Our target is Ubc12 from Xenopus laevis, the enzyme that conjugates the ubiquitin-like protein NEDD8.

Here is its sequence: MIKLFSLKQQKKEEESAGGTKGSSKKASAAQLRIQKDITELNLPKTCEIEFSDHDDLLNFKLVICPDEGFYKGGKFVFSFKVGQGYPHDPPKVKCETMVYHPNIDLEGNVCLNILREDWKPVLTINSIIYGLQYLFLEPNPEDPLNKEAAEVLQNNRRLFEQNVQRSMRGGYIGSTYFERCLK

And here is our starting binder, a nanobody of 119 residues: QLQLVESGGGLVQPGGSLRLSCEASGFTVSDNAMYWYRQAPGKQRELVAFILGFGSIGYADSVKGRFTISRDNAKNTVYLQMNSLRPEDTAIYYCAKGGRISISGDEYWGKGTPVTVSS

Backbone model:
């Protein structure tokens, strides 16, 4: 696991020293853009990025630990897979944590407009991260991926809060078991 | 019913500044992606700045460091502060409304405000 600060420091040192490793492959347009996006990240304090390989910036994880709202105290992990069409194509993003959320289904698909038809090449990884964080601050019951969660949020906010808390502690909501995901 | 009214364009010398305004009605600017585009004569429209509903901001490389997008939610207005203007910034500037955070949508465009940068 490689933290963002360590990766930024390594990339700065490589730029200054001209790469001490001696193996500088030609980077694709996607690799050049993702490297720029990563070095320019300004994450919310609730978010961390983790890399398994300092030479693979195209695949990484985002950890969101909300400190307010319904999901306060939870830990949610997202996987990012950045394809060779980036930044013209958005990255593929999945929620790896099973969460009771109107905009995230039980398969981890995420309903965020800028991951789909509203993507624009001028957007960055930072834009997506802030969007994902915002879904935990303001879950949206309109046009949901999880209709049951959305219906509960619309009709009974207190029950929605109870369901979120139970799911994060580990437990059943209806017939669906949610694994514990507290920080 | 939706309306975007741009203002603040005009003639300015190179190196000068202008502040564009986009007053919206019929929807809430803080709930939507808001964009500034520009179109020079004979060119395609290009996106120069965005502010997303959740507050994320960005710029095209050609204007980064010189242009600043902001919004005033109480006035339901989006601004584009343009500094260090160059002749290449001459264009009609358009405000546009995009989709909401979890809901994609067709873009809605204002009528534009012309900006001319010349001696």
């Amino acid at each position: 696991m490689i933290k963002l600060f360590s990766l930024k420091q390594q990339k700065k040192e490589e730029e200054s020293a001209g790469g001490t490793k001696g193996s500088s492959k030609k980077a694709s347009a996607a690799q050049l853009r993702i490297q720029k996006d990563i070095t320019e990240l300004n994450l919310p304090k609730t978010c961390e990025i983790e890399f398994s390989d300092h030479d693979d910036l195209l695949n990484f994880k985002l950890v969101i630990c909300p400190d307010e709202g319904f999901y306060k105290g939870g830990k949610f992990v997202f996987s990012f897979k950045v394809g060779q069409g980036y930044p013209h194509d958005p990255p593929k993003v999945k929620c790896e944590t099973m969460v009771y959320h109107p905009n995230i289904d039980l398969e981890g698909n995420v309903c965020l407009n800028i991951l789909r038809e509203d993507w624009k090449p001028v957007l960055t990884i930072n834009s997506i991260i802030y969007g994902l964080q915002y879904l935990f601050l303001e879950p949206n019951p309109e046009d949901p991926l999880n209709k049951e969660a959305a219906e509960v949020l619309q009709n009974n906010r207190r029950l929605f809060e109870q369901n979120v808390q139970r799911s994060m502690r580990g437990g059943y909501i209806g017939s669906t078991y949610f694994e514990r995901c507290l920080k | 019913q939706l309306q975007l009214v741009e203002s603040g364009g005009g003639l300015v010398q190179p190196g000068g500044s202008l502040r564009l305004s986009c007053e919206a009605s019929g929807f809430t600017v803080s709930d939507n992606a808001m964009y500034w585009y520009r179109q020079a004569p004979g060119k395609q429209r290009e996106l120069v700045a965005f502010i997303l509903g959740f507050g994320s901001i960005g710029y095209a490389d050609s204007v980064k460091g010189r242009f600043t997008i902001s919004r005033d939610n109480a006035k339901n207005t989006v601004y584009l502060q343009m500094n260090s203007l160059r002749p290449e910034d001459t264009a009609i500037y358009y405000c546009a409304k995009g989709g909401r955070i979890s809901i994609s949508g067709d873009e809605y465009w204002g009528k534009g405000t012309p900006v001319t940068v010349s001696s």

We number each chain sequentially, without an antibody scheme. The site on the target includes a helical face bearing S127, Y130, G131 and Y134, a hydrophobic patch at V122 and L123, and polar residues such as N113, E117, D118, K120 and N140. None of these binders has been made or tested, so every structure and outcome is a prediction. We compare each variant with the best design so far, which we call the template.

## Positions 54 and 100

We begin with F54→M in CDR2 and R100→N in CDR3. Predicted affinity is lower. Methionine covers the same target residues as the ring, Y130, G131 and Y134, though perhaps less snugly. Asparagine keeps the backbone hydrogen bond to target N113 but loses the salt bridge to E142, and binder L52 leaves target I114 and L123. We cannot tell which change is responsible, and keep neither.

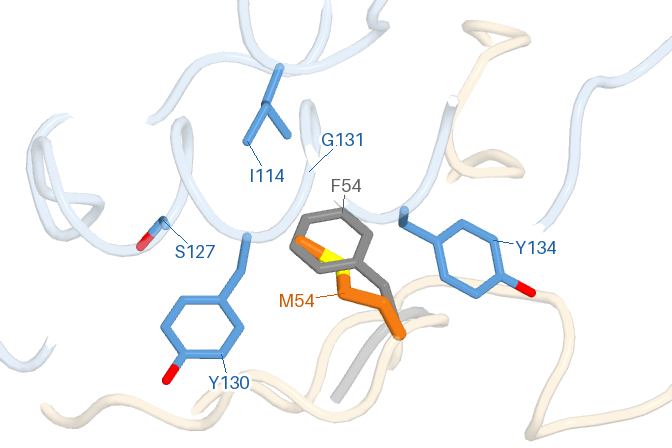
F54→M beside target Y130, G131 and Y134, with the old side chain gray, the new one orange and target residues blue. Throughout, dashed lines are the polar contacts of just the one model drawn; the discussion ignores those that don't recur across predictions.

## Positions 59 and 104

Next come Y59→K and S104→R. This variant is predicted to bind far worse. Originally, binder Y59 only grazes target V122, and S104 brushes target N113 and R116 through D118. The altered binder cannot be placed reliably, so we have no new contacts to explain the drop.

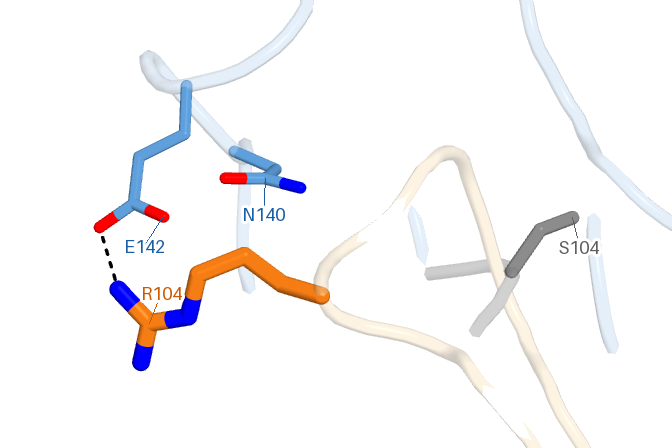
S104→R near target N140 and E142, with the old binder overlaid on the new pose.

## Positions 50 and 104

What about F50→W with S104→T? The pair ranks lower. Tryptophan still rests on target V122 and L123, and threonine sits closer than serine, hydrogen bonding to target E117. But binder L47 and L52 lose that hydrophobic patch, and binder D61 loses its salt bridge to target K36. Possibly the added bulk shifts the nanobody.

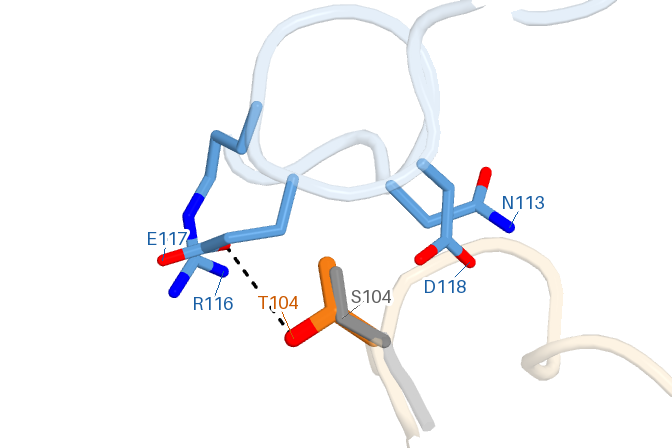
S104→T with target N113, R116, E117 and D118.

## Positions 56 and 102

Now take S56→V and S102→Q, which together are predicted to boost binding. Where serine 56 hardly reaches target S127, valine lies against both S127 and Y130. Glutamine 102 retains the hydrogen bond to target N140, trades contact with C111 for N103 and L135, and bonds to the backbone of E138. Both plausibly fill space that serine leaves empty. This becomes our template.

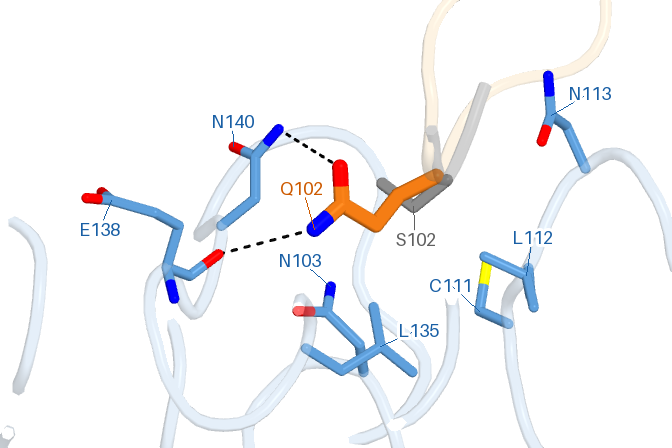
S102→Q among target N103, C111, L135, E138 and N140.

## Positions 53 and 100

With G53→P and R100→G, predicted affinity is higher. Position 53 has no lasting target contact either way. Glycine 100 gives up the salt bridge to target E142 but keeps its backbone bond to N113. Binder I103 and S104 gain hydrogen bonds to target N113 and D118 respectively, while binder Q102 exchanges target L135 and E138 for C111. Perhaps proline steadies CDR2 while glycine lets CDR3 settle. We carry both forward.

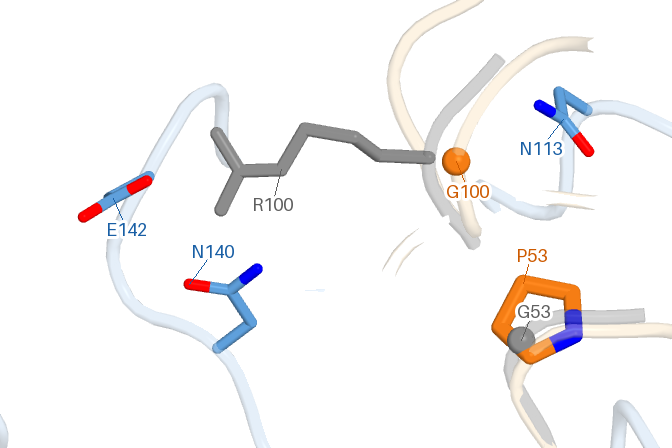
R100→G and G53→P, shown with target N113, N140 and E142.

## Positions 59 and 101

Y59→W and I101→D together rank far lower, and no dependable bound structure emerges. In the template, Y59 skims target V122, while I101 pairs its backbone with target N113 and leans on Y134. Burying a charge there would probably be costly, although the tryptophan may contribute.

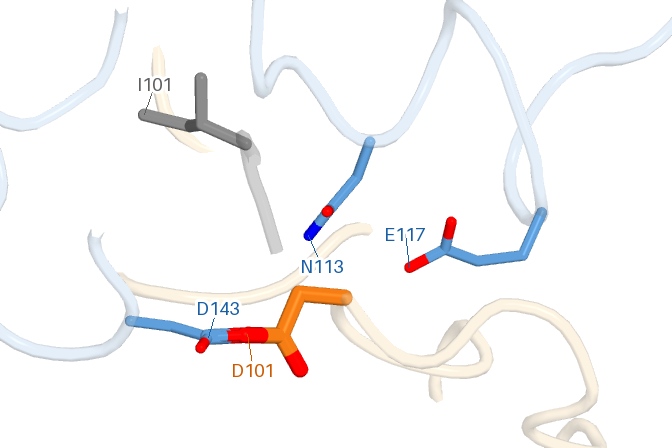
I101→D near target N113, E117 and D143, with the old binder overlaid on the new pose.

## Positions 56 and 103

Consider V56→Q with I103→Y. Predicted binding is essentially unchanged, so the template stays. Glutamine keeps valine's contact with target S127 but loses Y130. Position 103 bonds to target N113 through its backbone in both cases, which may explain why another side chain is tolerated.

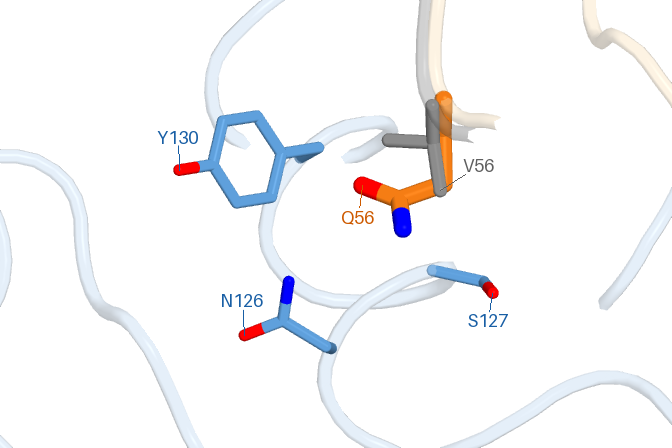
V56→Q beside target N126, S127 and Y130.

## Positions 52 and 102

L52→S combined with Q102→F is predicted to be very harmful. We remove a leucine that touches target L123 and a glutamine that hydrogen bonds to target N140. Serine offers little hydrophobic surface, and a phenyl ring cannot replace that bond. Either could matter, but the new binding arrangement is too uncertain to tell us.

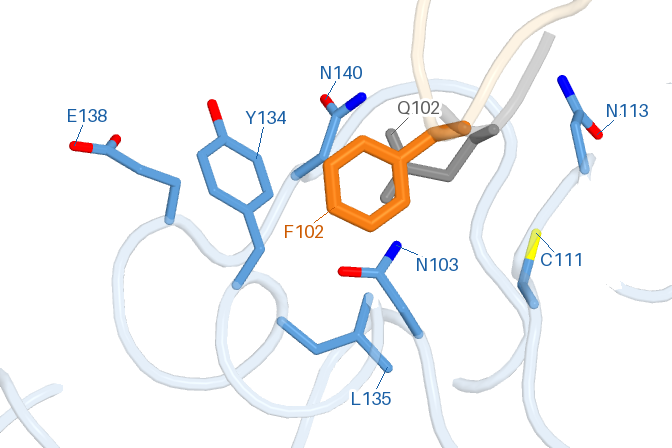
Q102→F among target N103, C111, L135 and N140.

## Positions 102 and 104

Here we have two threonines, Q102→T and S104→T. This variant probably ranks lower, and we leave it aside. Threonine 102 preserves the contacts with target C111 and N140 and adds N103. Threonine 104, however, loses serine's hydrogen bonds to target E117 and D118. As in the earlier variant with T104, binder L47 and D61 let go of target V122 and K36, suggesting that the extra methyl disturbs the fit.

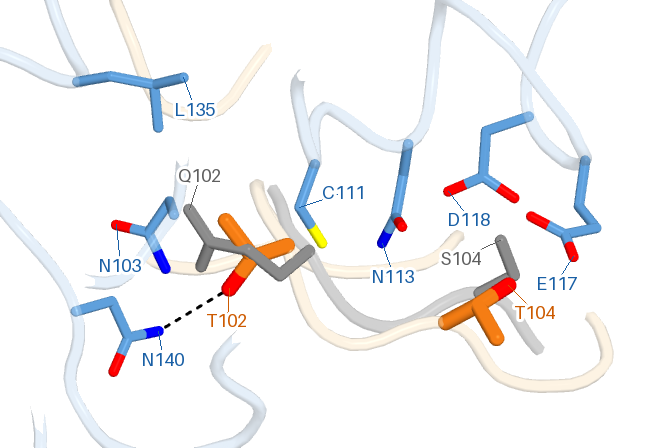
Q102→T and S104→T with target N103, C111, E117, D118 and N140.

## Positions 35 and 52

Two tryptophans follow, Y35→W and L52→W. Predicted affinity is far lower. Position 35 loses its hold on target K120, and position 52 moves from target L123 to I114. Binder Y37 also loses a hydrogen bond to target K120, and binder F50 parts from target V122. These rings may simply be too large here.

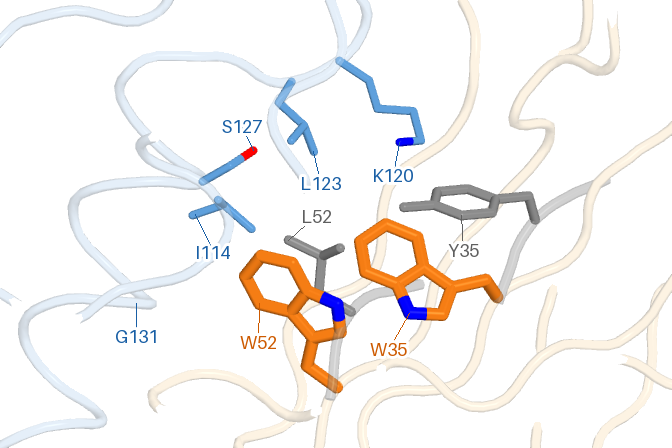
L52→W and Y35→W with target I114, K120 and L123.

## Positions 54 and 102

The variant carrying F54→S and Q102→T is predicted to bind worse. Serine still meets target Y130 and Y134 but no longer covers G131, while threonine again keeps C111 and N140. Binder L52 also slips off target L123. Glycine leaves a hollow on a helix, and failing to fill it is one plausible cost.

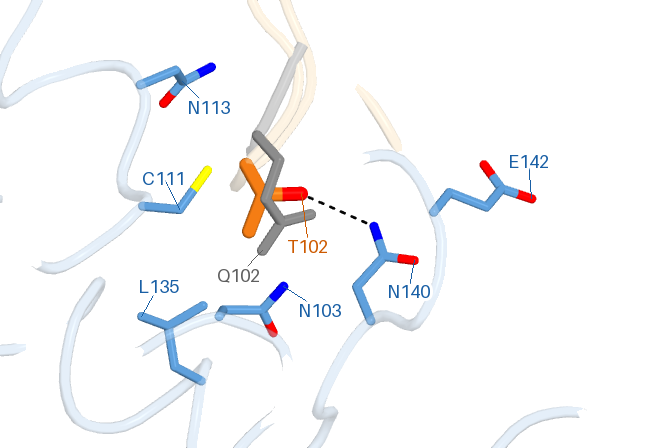
Q102→T beside target N103, C111 and N140.

## Positions 100 and 102

How about G100→S and Q102→V? They are predicted to be harmless, with no gain to carry forward. Serine preserves the backbone bond to target N113. Valine loses the hydrogen bond to target N140, but touches N140 and E142 and makes a backbone bond to R116. Those gains may offset the packing that binder L47 and L52 lose.

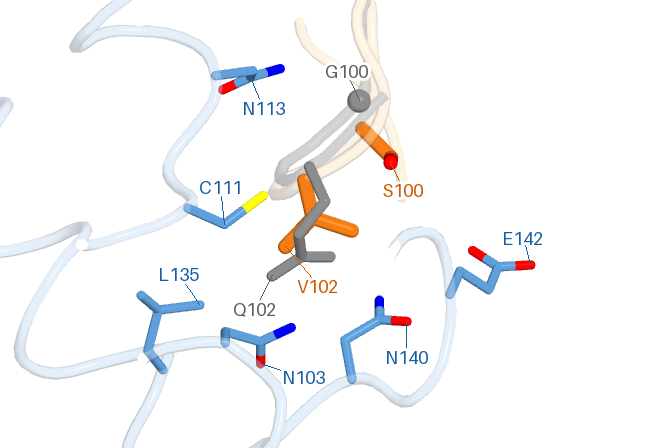
Q102→V and G100→S with target N113, N140 and E142.

## Positions 32 and 103

N32→Y and I103→E rank slightly higher, and both enter the template. Neither residue at 32 engages the target steadily, and glutamate 103 keeps the backbone bond to target N113. Target D118 switches its hydrogen bond from binder S104 to the backbone of G99. These contacts do not really explain the small gain.

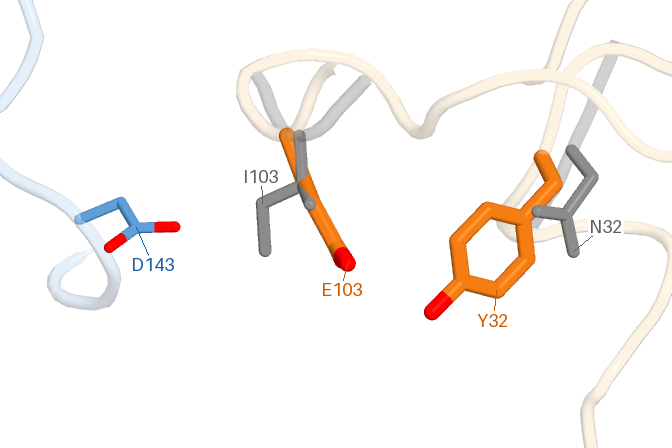
I103→E and N32→Y, shown with target D143.

## Positions 54 and 56

With F54→W and V56→W, predicted affinity is about the same, and we retain the template. Both tryptophans keep the old contacts and hydrogen bond to target S127. Position 54 adds target L112 and I114, and position 56 adds N126. Meanwhile, binder L47 and G99 lose target K120 and D118 respectively, perhaps cancelling the benefit.

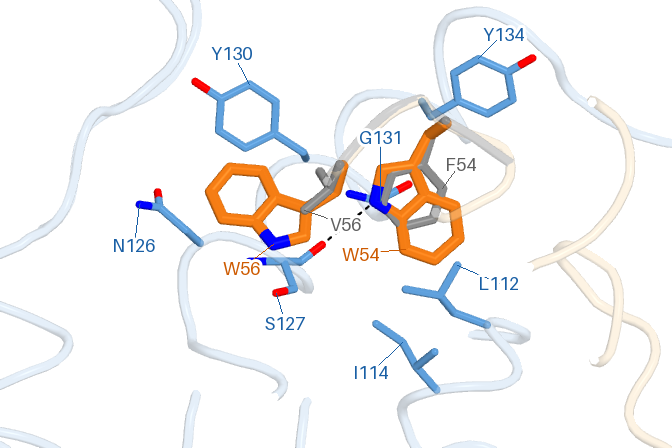
F54→W and V56→W against target L112, I114, N126, S127, Y130 and Y134.

## What the predictions favor

Our best design carries N32→Y, G53→P, S56→V, R100→G, S102→Q and I103→E, and is predicted to bind far better than the start.

Its sequence is: QLQLVESGGGLVQPGGSLRLSCEASGFTVSDYAMYWYRQAPGKQRELVAFILPFGVIGYADSVKGRFTISRDNAKNTVYLQMNSLRPEDTAIYYCAKGGGIQESGDEYWGKGTPVTVSS

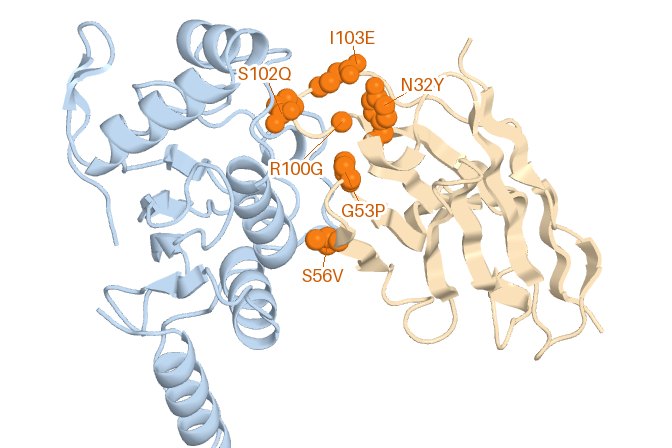
The final complex, with the target pale blue, the binder pale orange and side chains that differ from the start as orange spheres.

So what does this target want? Because changes come in pairs, our reading of each position is an inference. Against the target helix, the predictions favor an aromatic ring at binder position 54, with valine or a larger residue at 56. They favor keeping binder F50 and L52 on the hydrophobic patch, and binder Y35, Y37, L47 and E107 around target K120.

In CDR3, they favor backbone hydrogen bonds from positions 100, 101 and 103 to target N113. Position 100 can be small and 103 varied, alongside a hydrophobic I101, a glutamine at 102 reaching target N140, and serine at 104. The salt bridge to target E142 appears dispensable.

The predictions disfavor variants with a charge at binder position 101, extra bulk at 35, 50 or 104, no ring at 54, or replacements for L52 or Y59. And more contact alone does not guarantee higher predicted affinity.